# Mutating a minibinder against CheD

The target is the probable chemoreceptor glutamine deamidase CheD from Chloroflexota.

Target sequence: MVGTTLNSLVVGLGELKYADQPGEELTCLGLGSCVAVSAWDRINKQGAMAHVVLPECNPGREPSPKFADIAVPELIENLKKMGAVPSRLEIKLVGGAHMTPASAPGIPAMRIGDRNIEAVKAQLKKLGLRAKAENLGGNNGRTVRLDVESGRVTVVIAGTELTNL

Starting binder sequence: NKEEEKSIDILKDGEPKYAEAQAFLQNFYNFLIVFLKLSDKEANKKYDEAAKIVKRGIKKGLSLEELRKVLIEKMKKAQEEAERQ

In silico complex, binder last:
Amino acid sequence: MVGTTLNSLVVGLGELKYADQPGEELTCLGLGSCVAVSAWDRINKQGAMAHVVLPECNPGREPSPKFADIAVPELIENLKKMGAVPSRLEIKLVGGAHMTPASAPGIPAMRIGDRNIEAVKAQLKKLGLRAKAENLGGNNGRTVRLDVESGRVTVVIAGTELTNL
Amino acid sequence: NKEEEKSIDILKDGEPKYAEAQAFLQNFYNFLIVFLKLSDKEANKKYDEAAKIVKRGIKKGLSLEELRKVLIEKMKKAQEEAERQ
């Protein structure tokens, strides 16, 4: 009954998505070591989300938005093309967990989540931007949703803990 | 639009019980790319196989711990294959 049905746009691994209509929602499901970068223009009610998988595009790999050094600049540039003003963007970061268990002998402890966080923040800094809020690190999967009309970012951790950023 | 997501596992939107399984799959993917240095094509193929197994395991009622163990075994197998090549 209260029942505005949100049109949920899932942002898959290494994808960028944009939304600007009331009732639209951008979502990254099940963030482990990946980092979701959300950006929202309060005036234009325009939202964007990147699902960053890896910290940087090393030489020899094809450029792709799965890398922070491609995704973050591209996310901001595309918002600008839609009419958003970068200095006005509310940027929030979610994810970057460490999911590799210590009980997996022979599998190295890769802290890709930490590297993704560092890379995303470095790219934002190069653009003169910084996150307004963060929910990063730890050992639990997260789901993040950005409500395009309100700019509210909601994080669900391990299926039970809900935090508004 | 008709564009489908590349063979990335598609879990129900808003289902918290699947979020941890998706996070395990993301960790598996990162292992393939970063540690094993597989090409995108090879990593995507192995990811798609793992995602299907995880999806079937969820339907069969496997616990999150059982699913984690399945993915750890797939990591070990992929590592052995990469070292032989």

Every structure and outcome here is a computer prediction, and nothing was measured in a laboratory.

## Step 1: isoleucine 33 to glycine, lysine 76 to glutamate

The binder's Ile33 (helix 2) rests against target Leu54 and Arg61, and its Lys76 (helix 4) against target Ile107. Does this pair bind better or worse than the current lead, here the starting design?

Prediction: Worse, so the lead stays.

The variant cannot be placed reliably on the target. Glycine removes a hydrophobic side chain and may loosen the helix, but the charge reversal could also matter.

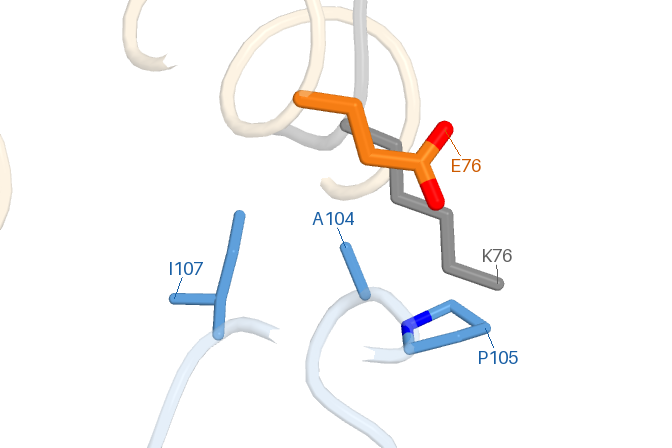
Lysine 76 to glutamate near target Ala104, Pro105 and Ile107, with the old side chain gray, the new one orange and target residues blue. Only one of the repeated predictions is pictured each time, with dashes for its possible hydrogen bonds; only those that persist from model to model count as bonds in the text.

## Step 2: tyrosine 47 to threonine, arginine 68 to isoleucine

Binder Tyr47 (helix 3) contacts target Leu13, and binder Arg68 (helix 4) contacts target Pro101. Do these mutations make a weaker binder?

Prediction: Yes, a weaker one.

No dependable binding position emerges. Both replacements are shorter and may fall short of their partners.

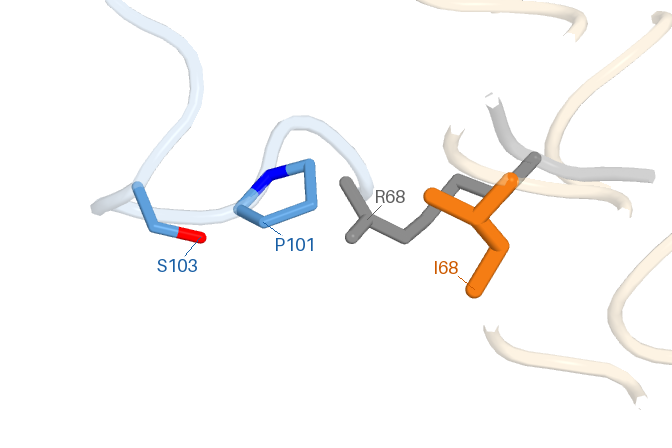
Arginine 68 to isoleucine, with target Pro101 and Ser103.

## Step 3: alanine 23 to glutamate, arginine 68 to tyrosine

Binder Ala23 (helix 2) makes a backbone hydrogen bond with target Gly30, while binder Arg68 lies against target Pro101. What is the consequence for binding?

Prediction: Reduced binding.

The modelled complex is too uncertain to read. A long, charged glutamate may fit poorly so near the target's backbone, though tyrosine could contribute.

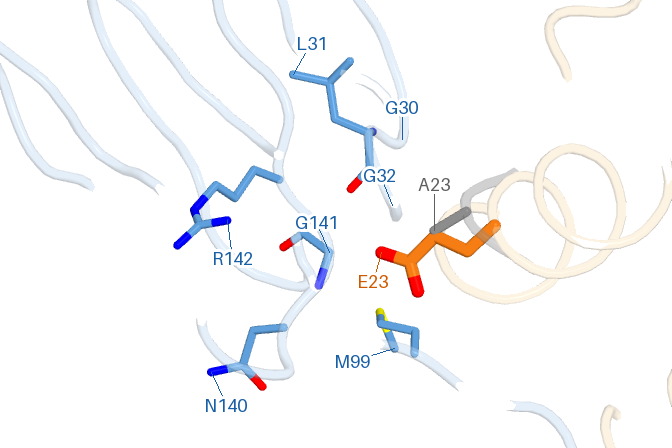
Alanine 23 to glutamate, with target Gly30, Leu31, Gly32 and Met99.

## Step 4: aspartate 40 to histidine, glutamine 79 to histidine

Binder Asp40 (helix 3) forms salt bridges with target Arg61 and Lys66. Binder Gln79 (helix 4) grazes target Gly106 and Ile107. Should this pair be avoided?

Prediction: Yes, binding drops.

The binder's placement becomes uncertain. Histidine lacks the negative charge that suits these basic target residues, a plausible cause.

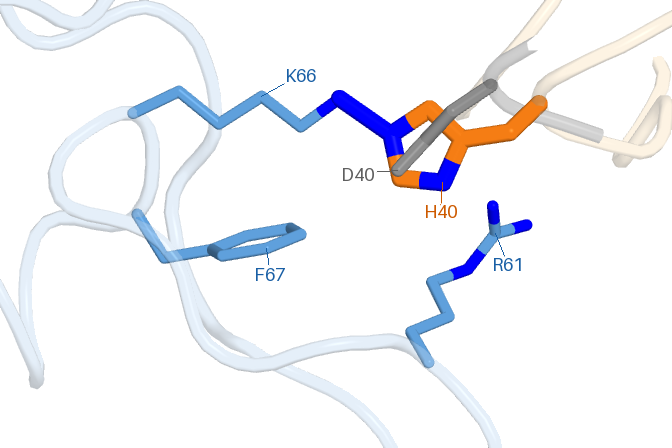
Aspartate 40 to histidine, with target Arg61, Lys66 and Phe67.

## Step 5: leucine 38 to tyrosine, methionine 75 to aspartate

The backbone of binder Leu38, in a loop, hydrogen-bonds to target Arg61. Binder Met75 (helix 4) leans on target Ile107. What happens to affinity?

Prediction: It falls.

No trustworthy arrangement is found. Aspartate is a poor partner for isoleucine, and tyrosine might disturb the loop.

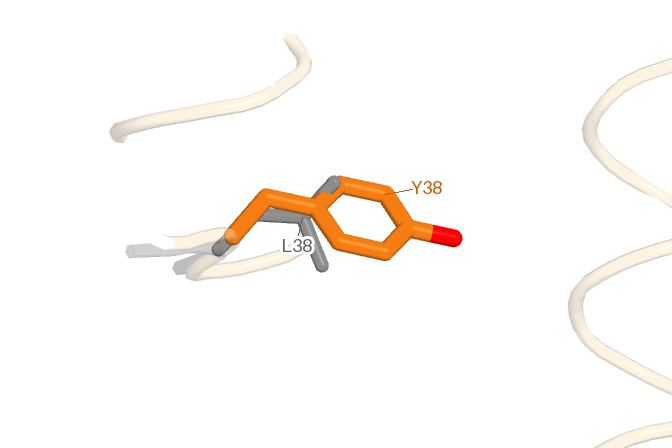
Leucine 38 to tyrosine, with no target residue near enough to draw.

## Step 6: glutamine 26 to serine, asparagine 27 to tyrosine

In binder helix 2, Gln26 contacts target Leu13 and Cys34 and hydrogen-bonds to His51 and the backbone of Gly30 and Gly32. Binder Asn27 touches target Met99 and hydrogen-bonds to Thr100. Is binding better or worse?

Prediction: Neither; it looks about equal, and the lead stays.

Ser26 loses the hydrogen bonds. Tyr27 meets target Met99, Pro101 and Met110 and bonds to the backbone of Pro108. A loss and a gain may be cancelling.

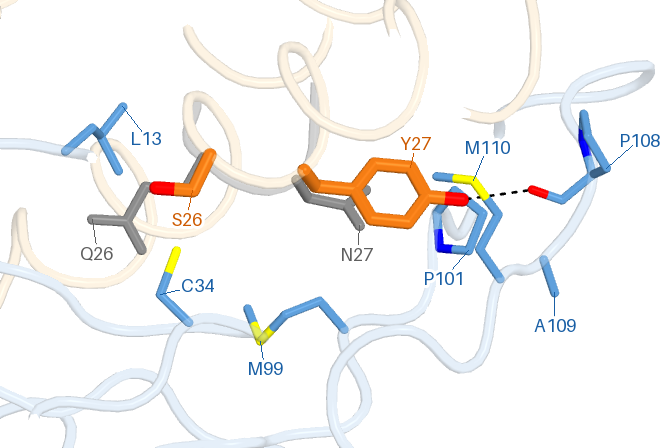
Glutamine 26 to serine and asparagine 27 to tyrosine, with target Leu13, Cys34, Met99, Pro101 and Met110.

## Step 7: alanine 23 to threonine, asparagine 30 to valine

Binder Ala23 bonds to target Gly30. Binder Asn30, also in helix 2, hydrogen-bonds to target Ser33 and touches Ile112. Does this pair weaken binding?

Prediction: No, it strengthens it, and this variant becomes the current lead.

Thr23 bonds to the Gly30 backbone, while Val30 brushes target Ser33, Val53, Met110 and Ile112. Binder Gln26 gains contact with target Leu31 and a bond to the Cys34 backbone. The helix may sit better, but neither mutation can be credited alone.

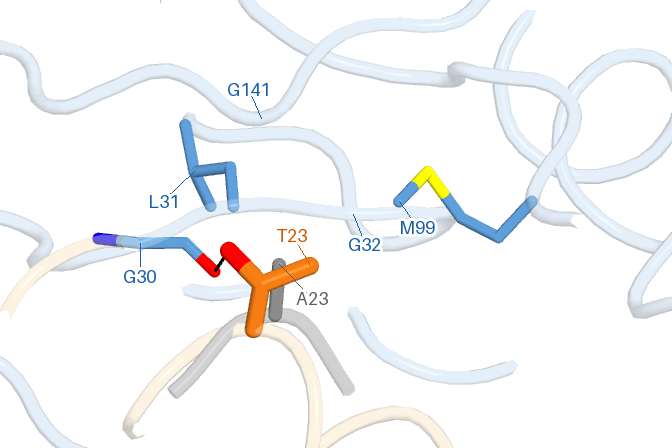
Alanine 23 to threonine, with target Gly30, Leu31, Gly32 and Met99.

## Step 8: aspartate 40 to tryptophan, glutamine 79 to tyrosine

Binder Asp40 pairs with target Arg61 and Lys66, and binder Gln79 skims target Gly106 and Ile107. How does binding respond?

Prediction: It is reduced.

Trp40 spreads across target Leu54, Arg61, Ser64, Lys66 and Phe67, while Tyr79 only grazes Gly106. Broader contact apparently cannot replace the salt bridges.

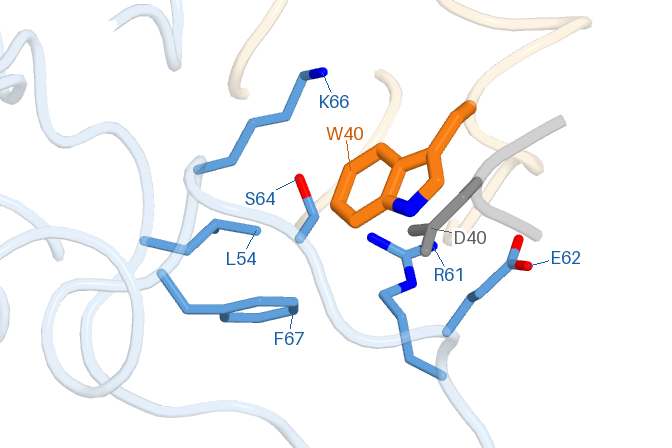
Aspartate 40 to tryptophan, with target Leu54, Arg61, Lys66 and Phe67.

## Step 9: leucine 11 to valine, aspartate 40 to glutamate

Binder Leu11 (strand 1) has no steady target contact, while binder Asp40 bridges target Arg61 and Lys66. Are these mutations best avoided?

Prediction: Yes, binding declines.

Val11 reaches target Leu29, and Glu40 keeps only the Arg61 salt bridge. Binder Gln26 also loses its bond to target Cys34. Length may matter at position 40 as well as charge.

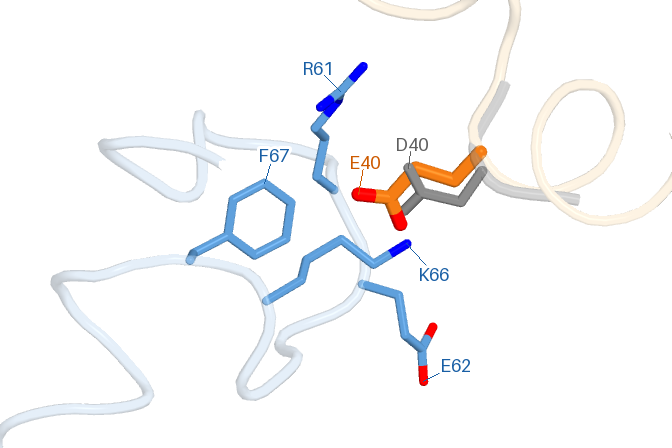
Aspartate 40 to glutamate, with target Arg61, Glu62, Lys66 and Phe67.

## Step 10: isoleucine 8 to leucine, threonine 23 to methionine

Binder Ile8, in a loop, makes no lasting target contact. Binder Thr23 bonds to the backbone of target Gly30. What does this pair do to affinity?

Prediction: It lowers it.

Leu8 stays clear of the target. Met23 touches target Gly30, Gly32, Met99 and Gly141 but loses the hydrogen bond, and binder Gln22, Gln26 and Tyr29 lose contacts. Its bulk may push the helix out of place.

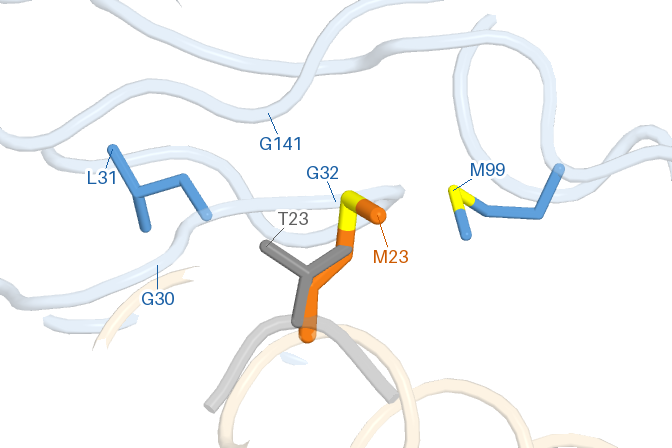
Threonine 23 to methionine, with target Gly30, Gly32, Met99 and Gly141.

## Step 11: asparagine 27 to phenylalanine, asparagine 44 to aspartate

In the current lead, Asn27 only brushes target Met99 and Met110, and Asn44 (helix 3) has no steady target partner. Does this pair bind better or worse?

Prediction: Better, making it the current lead.

The binder shifts, and Phe27 nestles among target Met99, Pro101, Ile107, Met110 and Leu165. Asp44 lightly touches target Lys66. The ring's fit to this hydrophobic patch is the likelier explanation, though the added charge may help.

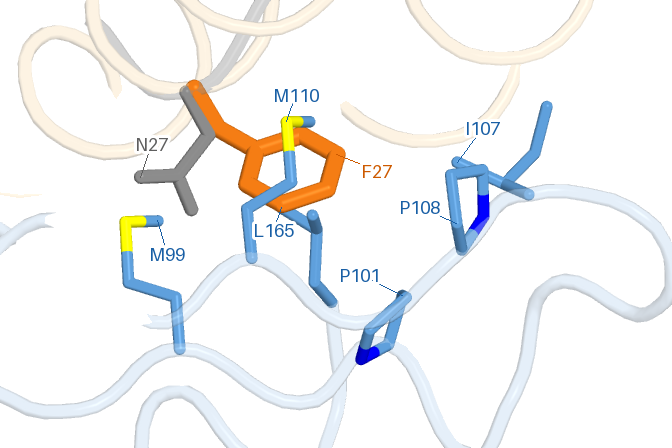
Asparagine 27 to phenylalanine, with target Met99, Pro101, Ile107, Met110 and Leu165.

## Step 12: phenylalanine 27 to arginine, isoleucine 33 to methionine

Binder Phe27 occupies that hydrophobic patch, and binder Ile33 rests on target Leu54. Is the variant a weaker binder?

Prediction: Yes, it is weaker.

The binder moves, and Arg27 leaves the patch to hydrogen-bond with target Thr100. Met33 touches target Leu54 and Arg61, bonding to the latter through its backbone. Losing the ring's hydrophobic contacts probably outweighs these additions.

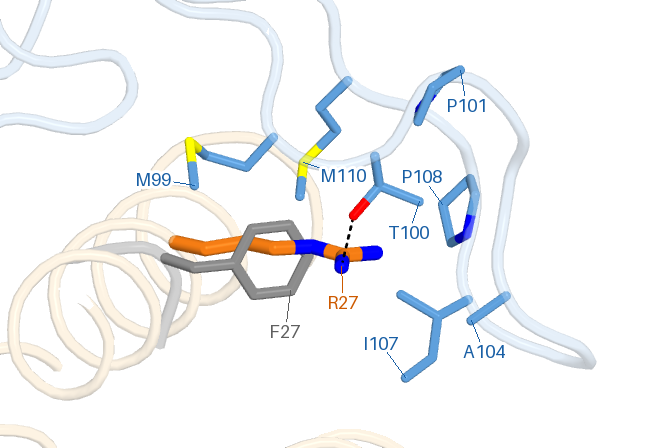
Phenylalanine 27 to arginine, with target Met99, Thr100, Pro101 and Met110.

## Step 13: isoleucine 33 to methionine, lysine 69 to glutamate

Binder Ile33 contacts target Leu54, while binder Lys69 (helix 4) has no stable target contact. What follows for binding?

Prediction: It is essentially unaltered, so the lead stays.

The binder shifts, Met33 again adds target Arg61, and Glu69 finds no partner. Methionine seems tolerated, which points to arginine as the problem in step 12.

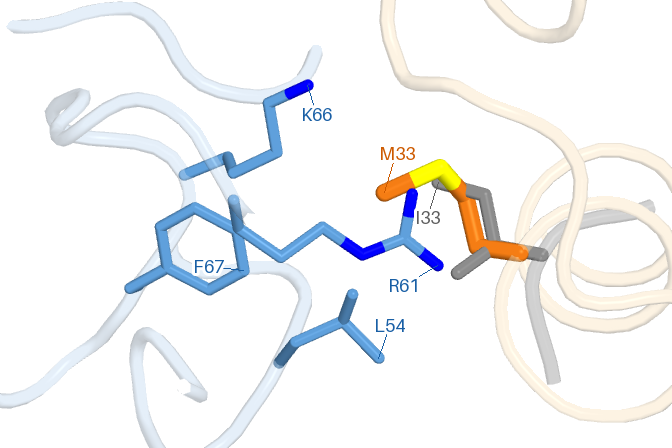
Isoleucine 33 to methionine, with target Leu54, Arg61, Lys66 and Phe67.

## Step 14: threonine 23 to alanine, glutamine 26 to valine

Binder Thr23 touches target Gly30 and Leu162, with a backbone bond to Gly30. Binder Gln26 contacts target Leu13 and Cys34 and bonds to His51 and the backbone of Leu29, Gly30 and Gly32. Should this pair be avoided?

Prediction: Yes, binding drops sharply.

The binder shifts, leaving Ala23 against target Met99 and Val26 against Leu13, without those hydrogen bonds. Valine's side chain cannot form them. Serine also lost them in step 6, but there the newly added tyrosine may have compensated.

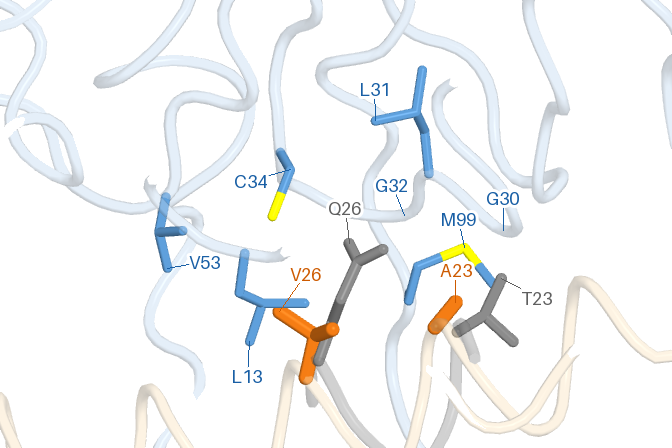
Glutamine 26 to valine and threonine 23 to alanine, with target Leu13, Gly30, Gly32, Cys34 and Met99.

## Step 15: phenylalanine 27 to alanine, aspartate 40 to asparagine

Binder Phe27 sits in the patch around target Met99, and binder Asp40 pairs with target Arg61 and Lys66. How does affinity change?

Prediction: It goes down.

In the shifted complex, Ala27 has no steady contact. Asn40 hydrogen-bonds to target Arg61 and the Glu62 backbone but cannot form salt bridges. Either loss could account for the result.

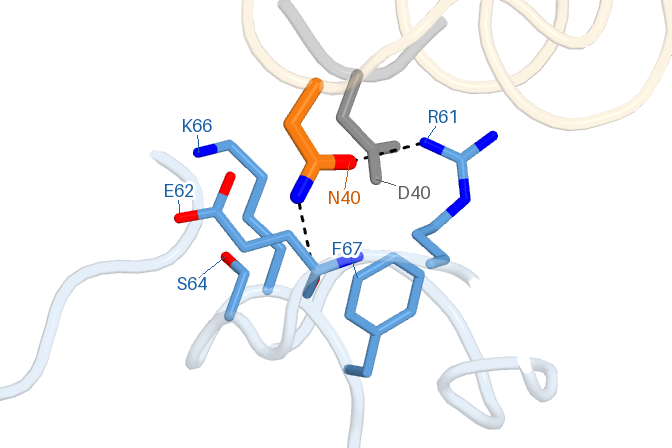
Aspartate 40 to asparagine, with target Arg61, Glu62 and Lys66.

## Step 16: phenylalanine 27 to alanine, phenylalanine 35 to glutamate

Binder Phe27 covers the Met99 patch, and binder Phe35 (helix 2) lies against target Pro108. Is binding better or worse than in the current lead?

Prediction: Worse.

The binder moves, Ala27 merely grazes target Met110, and Glu35 has no lasting contact. Binder Phe31 also loses target Pro108 and Met110, suggesting that the rings work together.

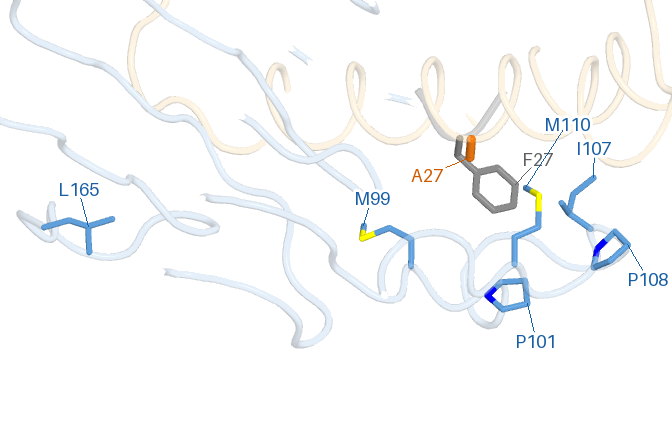
Phenylalanine 27 to alanine, with target Met99, Pro101, Ile107 and Met110.

## Step 17: isoleucine 8 to valine, glutamate 15 to aspartate

In the binder's loops, Ile8 brushes target Val155 and Glu15 has no steady target partner. Do these mutations weaken binding?

Prediction: Yes, they weaken it.

The binder shifts, and neither new residue holds on to the target. The contacts do not explain this result.

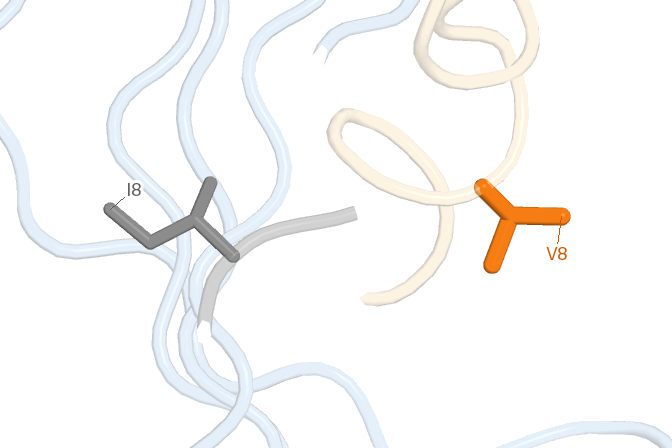
Isoleucine 8 to valine, with the old binder overlaid on the new pose and no target residue near enough to draw.

## The final design

The best design comes from step 11 and carries alanine 23 to threonine, asparagine 27 to phenylalanine, asparagine 30 to valine and asparagine 44 to aspartate. It is predicted to bind far better than the starting design, with a confidently modelled interface.

Final binder sequence: NKEEEKSIDILKDGEPKYAEAQTFLQFFYVFLIVFLKLSDKEADKKYDEAAKIVKRGIKKGLSLEELRKVLIEKMKKAQEEAERQ

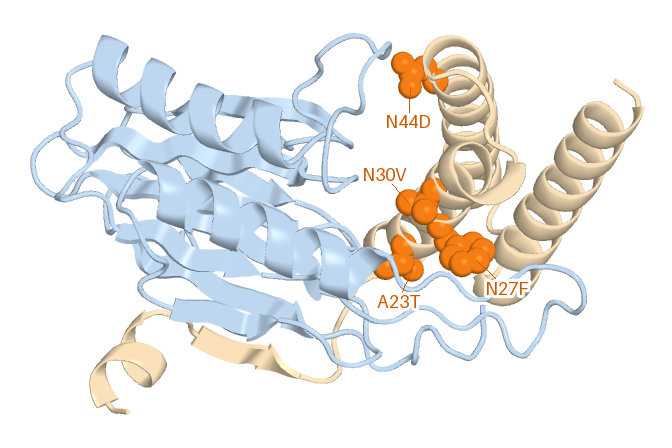
The whole final complex, with the target pale blue, the binder pale orange and side chains that differ from the start as orange spheres.

## What CheD wants from a binder

The predictions favor an interface built on binder helix 2, though paired mutations make each position's contribution an inference. Glutamine at 26 supplies hydrogen bonds to target His51 and the loop from Leu29 to Gly32. Beside it, position 23 seems to need a compact side chain, with threonine favored alongside valine at 30.

An aromatic ring at 27, supported by binder Phe31 and Phe35, suits the hydrophobic surface around target Met99, Pro101, Ile107, Pro108 and Met110. Position 33 accepts isoleucine or methionine against target Leu54. In helix 3, aspartate at 40 best matches target Arg61 and Lys66.

The predictions argue against long side chains at 23, valine at 26, alanine or arginine at 27, and every replacement tried at 40. Variants that put an acidic residue at 35, 75 or 76, beside the target's hydrophobic loop, also fare worse.